The target was a DNA-binding ferritin-like protein (oxidative damage protectant) from Bacilli.

Target sequence: MSELTIDEQYAAELKQSDIDHHVPTAGAMTNHILSNLMVAYVKLTQVKWYVKGPQSLALRTAYQRLLDQNVRQFAELGELLLDENQKPSSTTAELTKYSMLEENGAFKYQSADELVAATIKDFDTENLFVDRAIKLAEKETRPALAAWLVAYRGSNNRNIRELQAYLGNDARTGLEEEDEDDND

Starting minibinder sequence: MREKLREFVRREAGGDPEREEELYRIYTALALAVAEEEAKRPTGFIDFKEFVQRYRAAFPELTDRSLLGFWLFLYYGLTPEERERLYRELR

A model of the two together, with the target as the first chain:
């Protein structure tokens, strides 16, 4: 029996994660989404803490709901990856590495409208990865993962619509066209 | 394989034929730049963060979101064989 140390086991995991990064899998794409949820927690917190102006109390309340949703989604997705025999990233360094969301401390000085618009764009960009993860989960016959991701896609769209309404906009105002679902 | 690139570009252009032709030229140039960089690598793969960082300045017509969308097209929308065929056809 191999008696790998904990460091050797982790090194093997990191090596396998790097290999998986070169071949698109539902697990790897979903791990990007998990990573985004962690970074988004910090970004949503920044808005909640620093937003100023006559609408600040309403936005703090709205962003608290987004944060509560985010915490639930992160916990659920981590468990779901484990259920699918995947190894979700579990250090802040890994989660930061695999997130596509950009952090900037200077953003706290933006106007309330600018902060809300940035949140909308983050959800919209995330949906690119979510749509791909759904297709991969379906291809790999992972119905529980696919179902969760579809619901998450809807959750992101609801968040986008509600934040756009704060800006006085329709749901897709100023956003790029979504990819069509097709048989690649 | 050019048809798959054209379809991606058509979606990015929102169905506007003039924008589609402009973007097709831009994405073709990007695909060839990516092919050149992949040839320098053992696996050919370019991580999504590096992809955006590397091509943001060279392709200022594209947003970071558009670069990520193309990254997904290349690495999650095409097989390795399809990607190589695309590069050959675009040359």
């Amino acid at each position: 029996m191999s008696e790998l140390t904990i460091d050797e086991q982790y090194a093997a995991e990191l090596k396998q994660s790097d290999i998986d990064h070169h071949v698109p899998t539902a697990g790897a794409m979903t791990n990007h989404i998990l990573s985004n949820l962690m970074v988004a927690y910090v970004k949503l917190t920044q808005v909640k803490w620093y937003v100023k102006g006559p609408q600040s109390l309403a936005l703090r309340t709205a962003y608290q709901r987004l944060l509560d949703q985010n915490v639930r989604q992160f916990a659920e997705l981590g468990e779901l990856l484990l259920d699918e025999n995947q190894k979700p990233s579990s250090t802040t360094a890994e989660l930061t590495k695999y997130s596509m969301l950009e952090e900037n401390g200077a953003f706290k000085y933006q106007s309330a409208d600018e902060l809300v618009a940035a949140t909308i764009k983050d959800f919209d960009t995330e949906n690119l990865f979510v749509d791909r993860a759904i297709k991969l989960a379906e291809k790999e016959t992972r119905p529980a993962l696919a179902a969760w991701l579809v619901a998450y896609r809807g959750s992101n769209n609801r968040n986008i619509r509600e934040l756009q309404a704060y800006l006085g906009n329709d749901a897709r105002t100023g956003l790029e066209e979504e990819d069509e679902d097709d048989n690649d | 394989m050019r048809e798959k690139l054209r379809e991606f570009v058509r979606r990015e252009a929102g169905g506007d034929p003039e924008r589609e032709e402009e973007l097709y030229r831009i994405y073709t140039a990007l695909a060839l730049a990516v092919a050149e960089e992949e040839a320098k690598r053992p696996t050919g793969f370019i991580d999504f963060k590096e992809f955006v960082q590397r091509y943001r300045a060279a392709f200022p017509e594209l947003t970071d979101r558009s670069l990520l969308g193309f990254w997904l097209f290349l690495y999650y929308g095409l097989t390795p064989e399809e990607r190589e065929r695309l590069y050959r056809e675009l040359r």

Every structure and outcome here is a computed prediction, not something measured in a lab.

Upon the replacement E7N, the complex was predicted to form about as readily as before. Glu7, in the binder's first helix, had sat near the like-charged Glu180 of the target, whereas Asn7 made no lasting contact. That repulsion apparently mattered little, and the starting design remained the parent sequence.

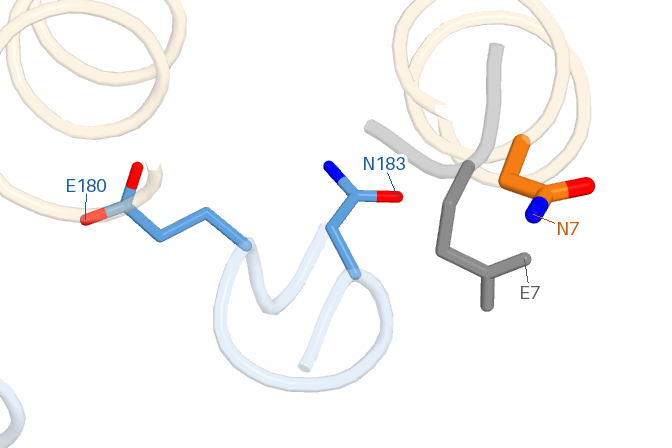
E7N near target Glu180 and Asn183, with the old side chain in gray, the new one in orange and target residues in blue. Each close-up shows one of several predicted models, with close polar atoms joined by dashes; only those that persist from model to model count as bonds in the text.

When Y76G was introduced, predicted binding improved. Tyr76 in helix 4 had rested against target Pro24, Met29, Arg132 and Leu136, which glycine only grazed. Since less contact gave a better result, the ring may have been too bulky to let the helix settle. Y76G was carried forward.

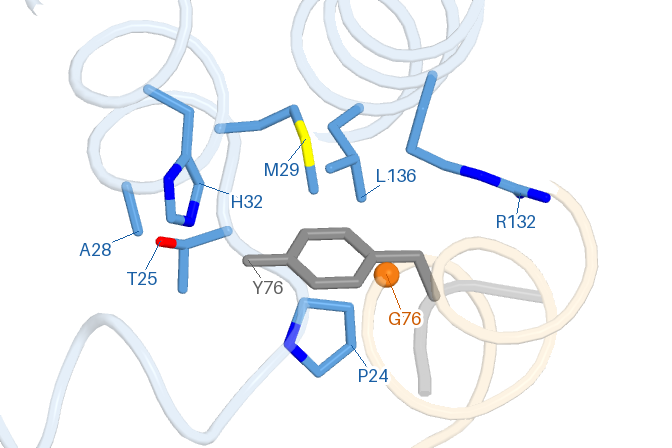
Y76G beside target Pro24, Met29, Arg132 and Leu136.

What F48P did, basically, was boost modelled binding by a lot. Phe48 in helix 3 had touched target His32, Tyr98, Ser99 and Met100. Proline kept His32 and Met100, while binder Asp47 gained a salt bridge to target Lys97. A compact, rigid residue often suits the start of a helix, and here it probably let neighboring residues fit better too. F48P joined the parent sequence.

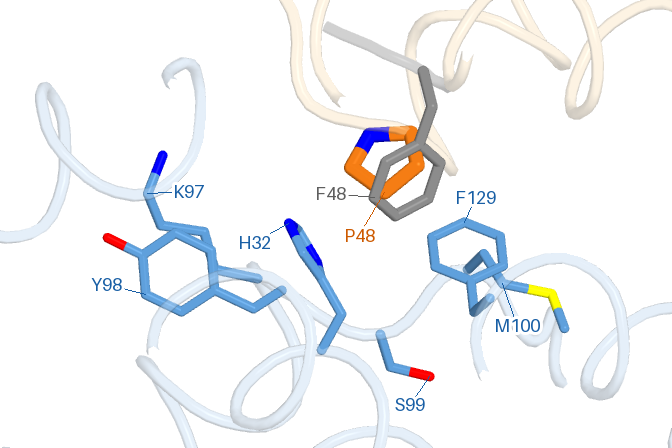
F48P among target His32, Tyr98, Ser99 and Met100.

Against that parent sequence, the K49Y mutant lost heavily on predicted affinity and was dropped. Lys49 in helix 3 had hydrogen-bonded to the backbone of target Thr96 and leaned on Met100 and Glu102. Tyrosine kept the packing without the bond, and binder Gln53 lost its hydrogen bond to target Glu102. Either the missing bonds or the large, stiff ring could have been responsible.

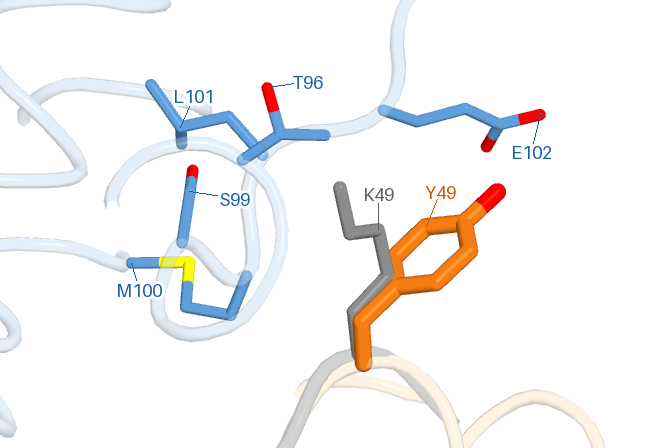
K49Y next to target Thr96, Met100 and Glu102.

With K49G, the modelled complex formed as readily as with the parent sequence. Glycine merely brushed target Ser99 and Met100, and it gave up the same hydrogen bonds as tyrosine had. That pointed to bulk as tyrosine's likelier problem. Lys49 stayed.

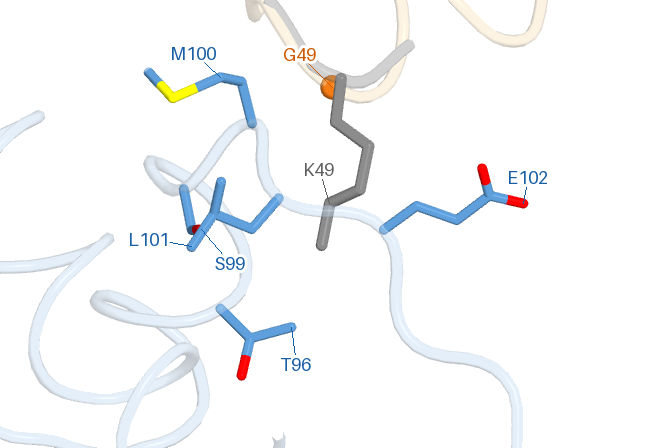
K49G with target Thr96, Ser99 and Met100.

When D47A went into the loop before helix 3, expected binding held steady. Asp47 had made a hydrogen bond to target His22 and a salt bridge to Lys97, but also lay near the target's negative Asp18. Alanine kept only the packing against Lys97, while binder Phe45 reached target Tyr98 and binder Pro48 reached target Phe129. Gains and losses may have cancelled, and the replacement was not kept.

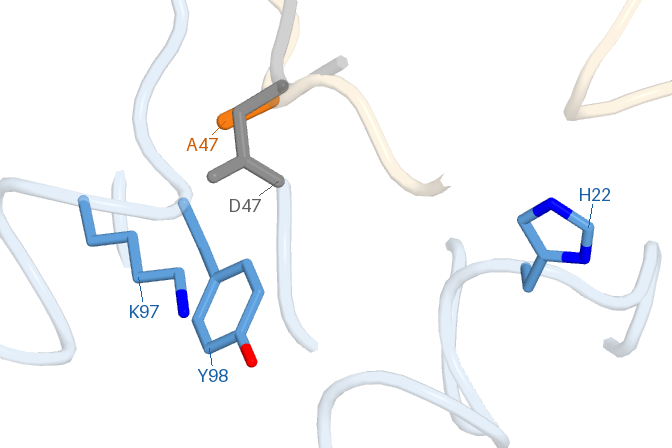
D47A near target His22, Lys97 and Tyr98.

Together, D47G and G69K boosted predicted binding. Gly47 shed the aspartate's polar contacts and its repulsion from target Asp18, and binder Phe45 settled against target Lys97 and Tyr98. In helix 4, where Gly69 had hardly reached target Leu128, Lys69 lay against it and formed a salt bridge with target Glu176. A more pliable loop and a complementary charge were both plausible benefits, but neither replacement was tested alone. Both entered the parent sequence.

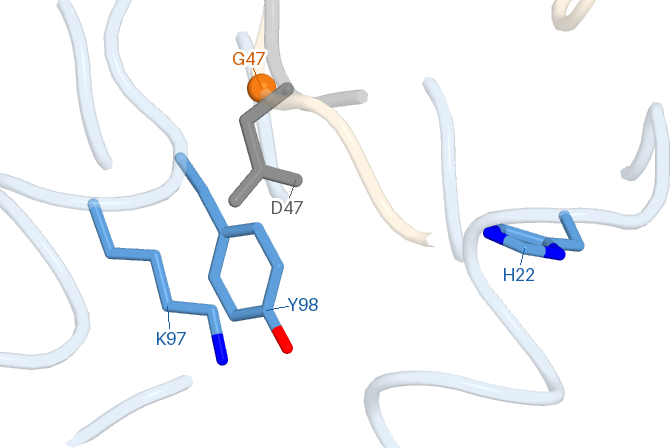
D47G beside target His22, Lys97 and Tyr98.

Against the updated parent sequence, the K49H mutant tied on computed affinity and was set aside. Histidine still touched target Met100 and Glu102, and exchanged the bond to Thr96 for a backbone-to-backbone hydrogen bond with Ser99. A ring smaller than tyrosine's seemed to fit.

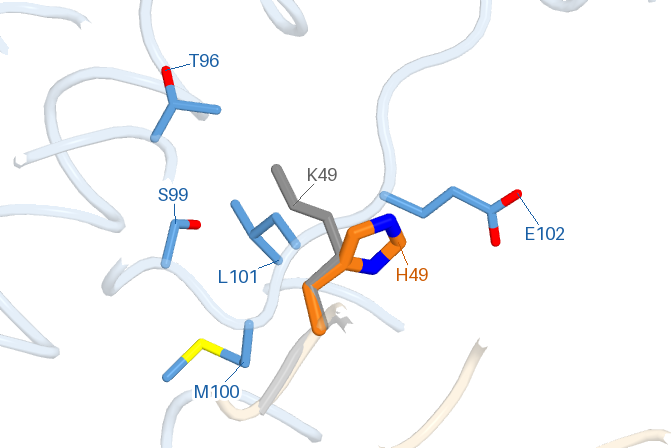
K49H among target Thr96, Ser99, Met100 and Glu102.

Upon the reversion P48F, the complex was predicted to form far less readily. Pro48 had by now nestled among target His32, Tyr98, Met100 and Phe129. Phenylalanine traded Phe129 for Ser99, and the preceding binder loop loosened: Thr43 left target Asp18, and Phe45 left target Lys97 and Tyr98. The larger ring probably displaced its neighbors, so proline stayed.

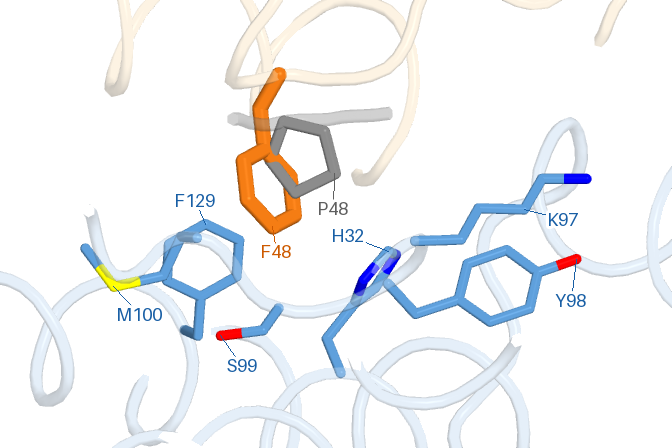
P48F with target His32, Tyr98, Met100 and Phe129.

When K49A was introduced, modelled binding was essentially unchanged. Alanine touched target Met100 and bonded through its backbone to Ser99, again suggesting that lysine's charge and reach were dispensable. The parent sequence was left alone.

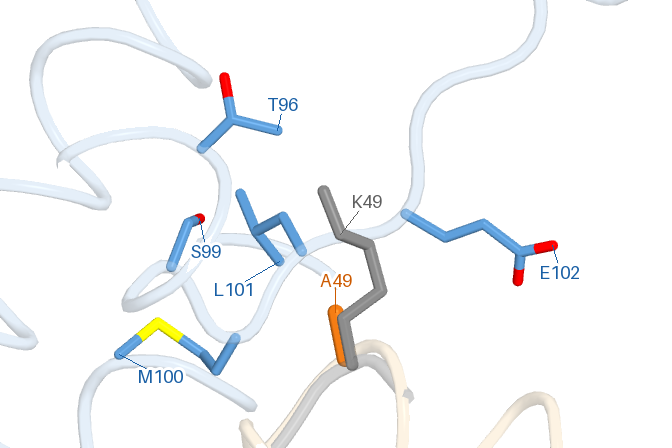
K49A near target Thr96, Ser99 and Met100.

What L72W did was sharply reduce predicted binding. Leu72 in helix 4 had sat among target Met29, Leu128, Phe129 and Arg132, with its backbone hydrogen-bonded to Arg132. Tryptophan reached Leu136 but lost Leu128, Phe129 and that bond, and binder Gly76 lost its own backbone bond to Arg132. This largely hydrophobic pocket seemed too small for an indole, and leucine was retained.

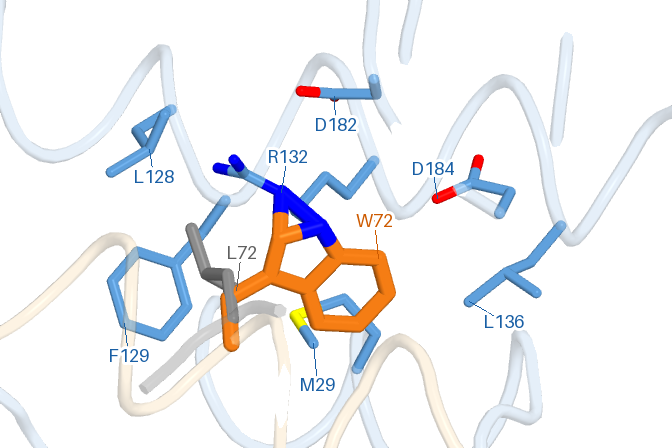
L72W among target Met29, Leu128, Phe129, Arg132 and Leu136.

The mutant combining R56V and L72K lost badly to the parent sequence on expected affinity and was discarded. Arg56 in helix 3 had formed a salt bridge with target Glu102, and Leu72 had filled the pocket by target Phe129. The mutant could not be placed reliably on the target, so its contacts were unknown. Burying a lysine would likely be costly, but that effect could not be separated from the loss of the arginine.

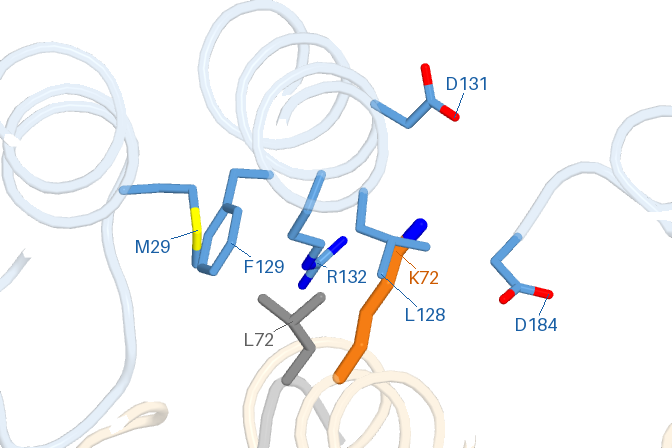
L72K beside target Met29, Leu128, Phe129 and Arg132.

Upon R65H, in helix 4, the computed complex formed about as readily. Histidine kept the packing against target Leu128 and Glu176 but lacked arginine's salt bridges to Asp124 and Glu176. Binder Lys69 lost its bridge to Glu176 as well, so these charge pairs did not appear essential. Arg65 remained.

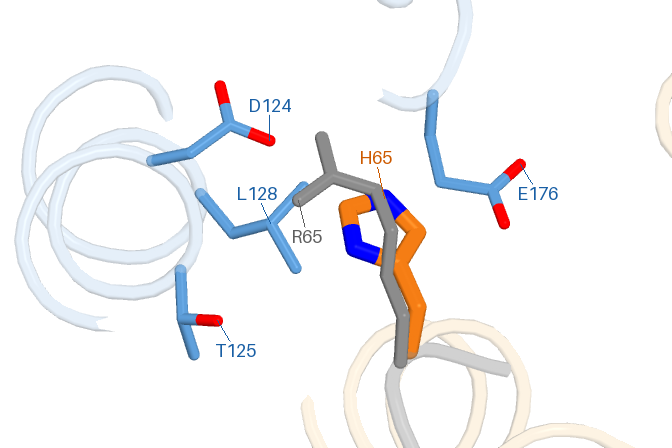
R65H near target Asp124, Leu128 and Glu176.

When Q53Y was put into helix 3, predicted binding held level. Gln53 had hydrogen-bonded to target Glu102, while tyrosine found no stable partner. As the neutral replacements K49G and K49H had hinted, that bond seemed to add little. Q53Y was not carried forward.

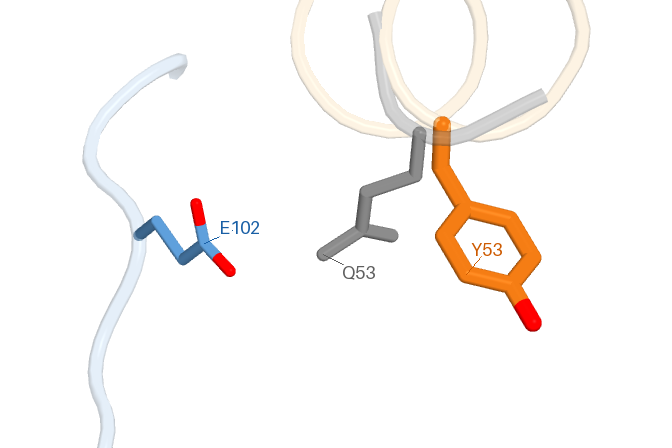
Q53Y with target Glu102.

The effect of L78E was to reduce modelled binding, and it was rejected. At this binder loop position, leucine and glutamate both only skimmed target His22 and Pro24, so the contacts did not explain the decline.

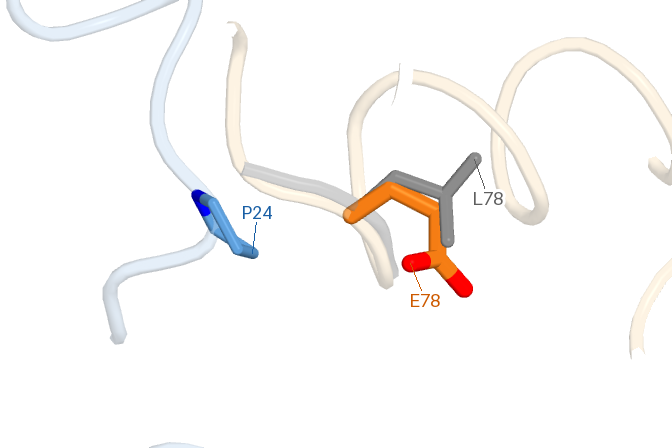
L78E near target Pro24.

Against the parent sequence, the F45Q mutant lost on predicted affinity. From its loop, Phe45 had spread across target Asp18, His21, His22, Lys97 and Tyr98. Glutamine packed only against His22, with a hydrogen bond from its backbone to Asp18, and binder Pro48 lost touch with target Tyr98. A flexible polar chain presumably could not match a flat ring on this histidine- and tyrosine-lined surface. Phe45 stayed.

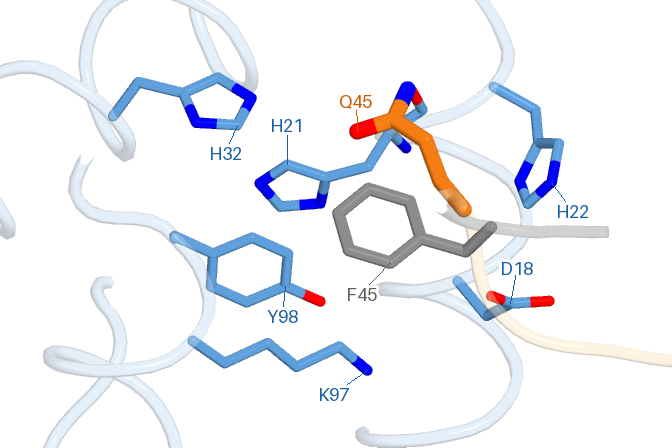
F45Q among target Asp18, His21, His22, Lys97 and Tyr98.

With P48F and F51L together, the complex was expected to form much less readily. Of proline's target partners, Phe48 kept only Met100, and binder Phe45 again came away from target Lys97 and Tyr98. Position 51 in helix 3 had no persistent target contact with either side chain. P48F alone had been similarly damaging, so it was probably enough to explain the result. Neither replacement was kept.

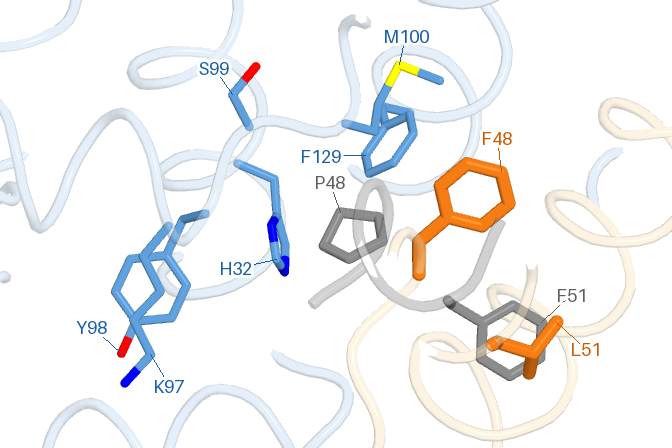
P48F and F51L, with target His32, Tyr98, Met100 and Phe129.

When M1L was introduced, computed binding stayed about the same. Neither methionine nor leucine engaged the target from the binder's N-terminus, and the parent sequence was unchanged.

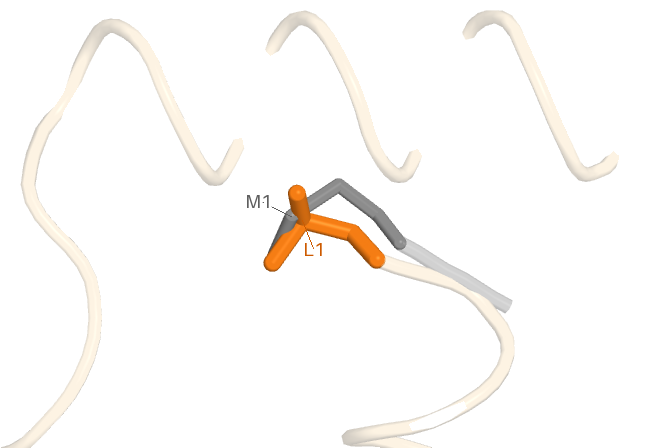
M1L, with no target residue close enough to be drawn.

The best design overall carried D47G, F48P, G69K and Y76G. It was predicted to bind far better than the start, with a confidently modelled interface.

Final sequence: MREKLREFVRREAGGDPEREEELYRIYTALALAVAEEEAKRPTGFIGPKEFVQRYRAAFPELTDRSLLKFWLFLYGGLTPEERERLYRELR

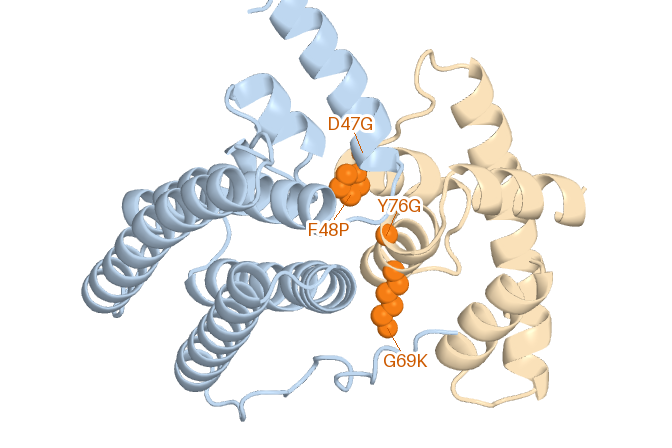
The final complex, with the target in pale blue, the binder in pale orange and side chains that differ from the start as orange spheres.

For this target, the predictions favored well-sized nonpolar side chains over sheer bulk. Three binder positions appeared to carry the interface: an aromatic ring at 45 against target His21, His22 and Tyr98, a compact proline at 48 against target His32 and Met100, and leucine at 72 among target Met29, Leu128 and Phe129. The predictions also preferred glycine to tyrosine at binder position 76, and favored Gly47 and Lys69 as a pair. The polar contacts of binder Lys49, Gln53 and Arg65 looked negotiable. The choices to avoid were large aromatics at 48, 49, 72 and 76, glutamine at 45, glutamate at 78 and, less certainly, a charge at 72.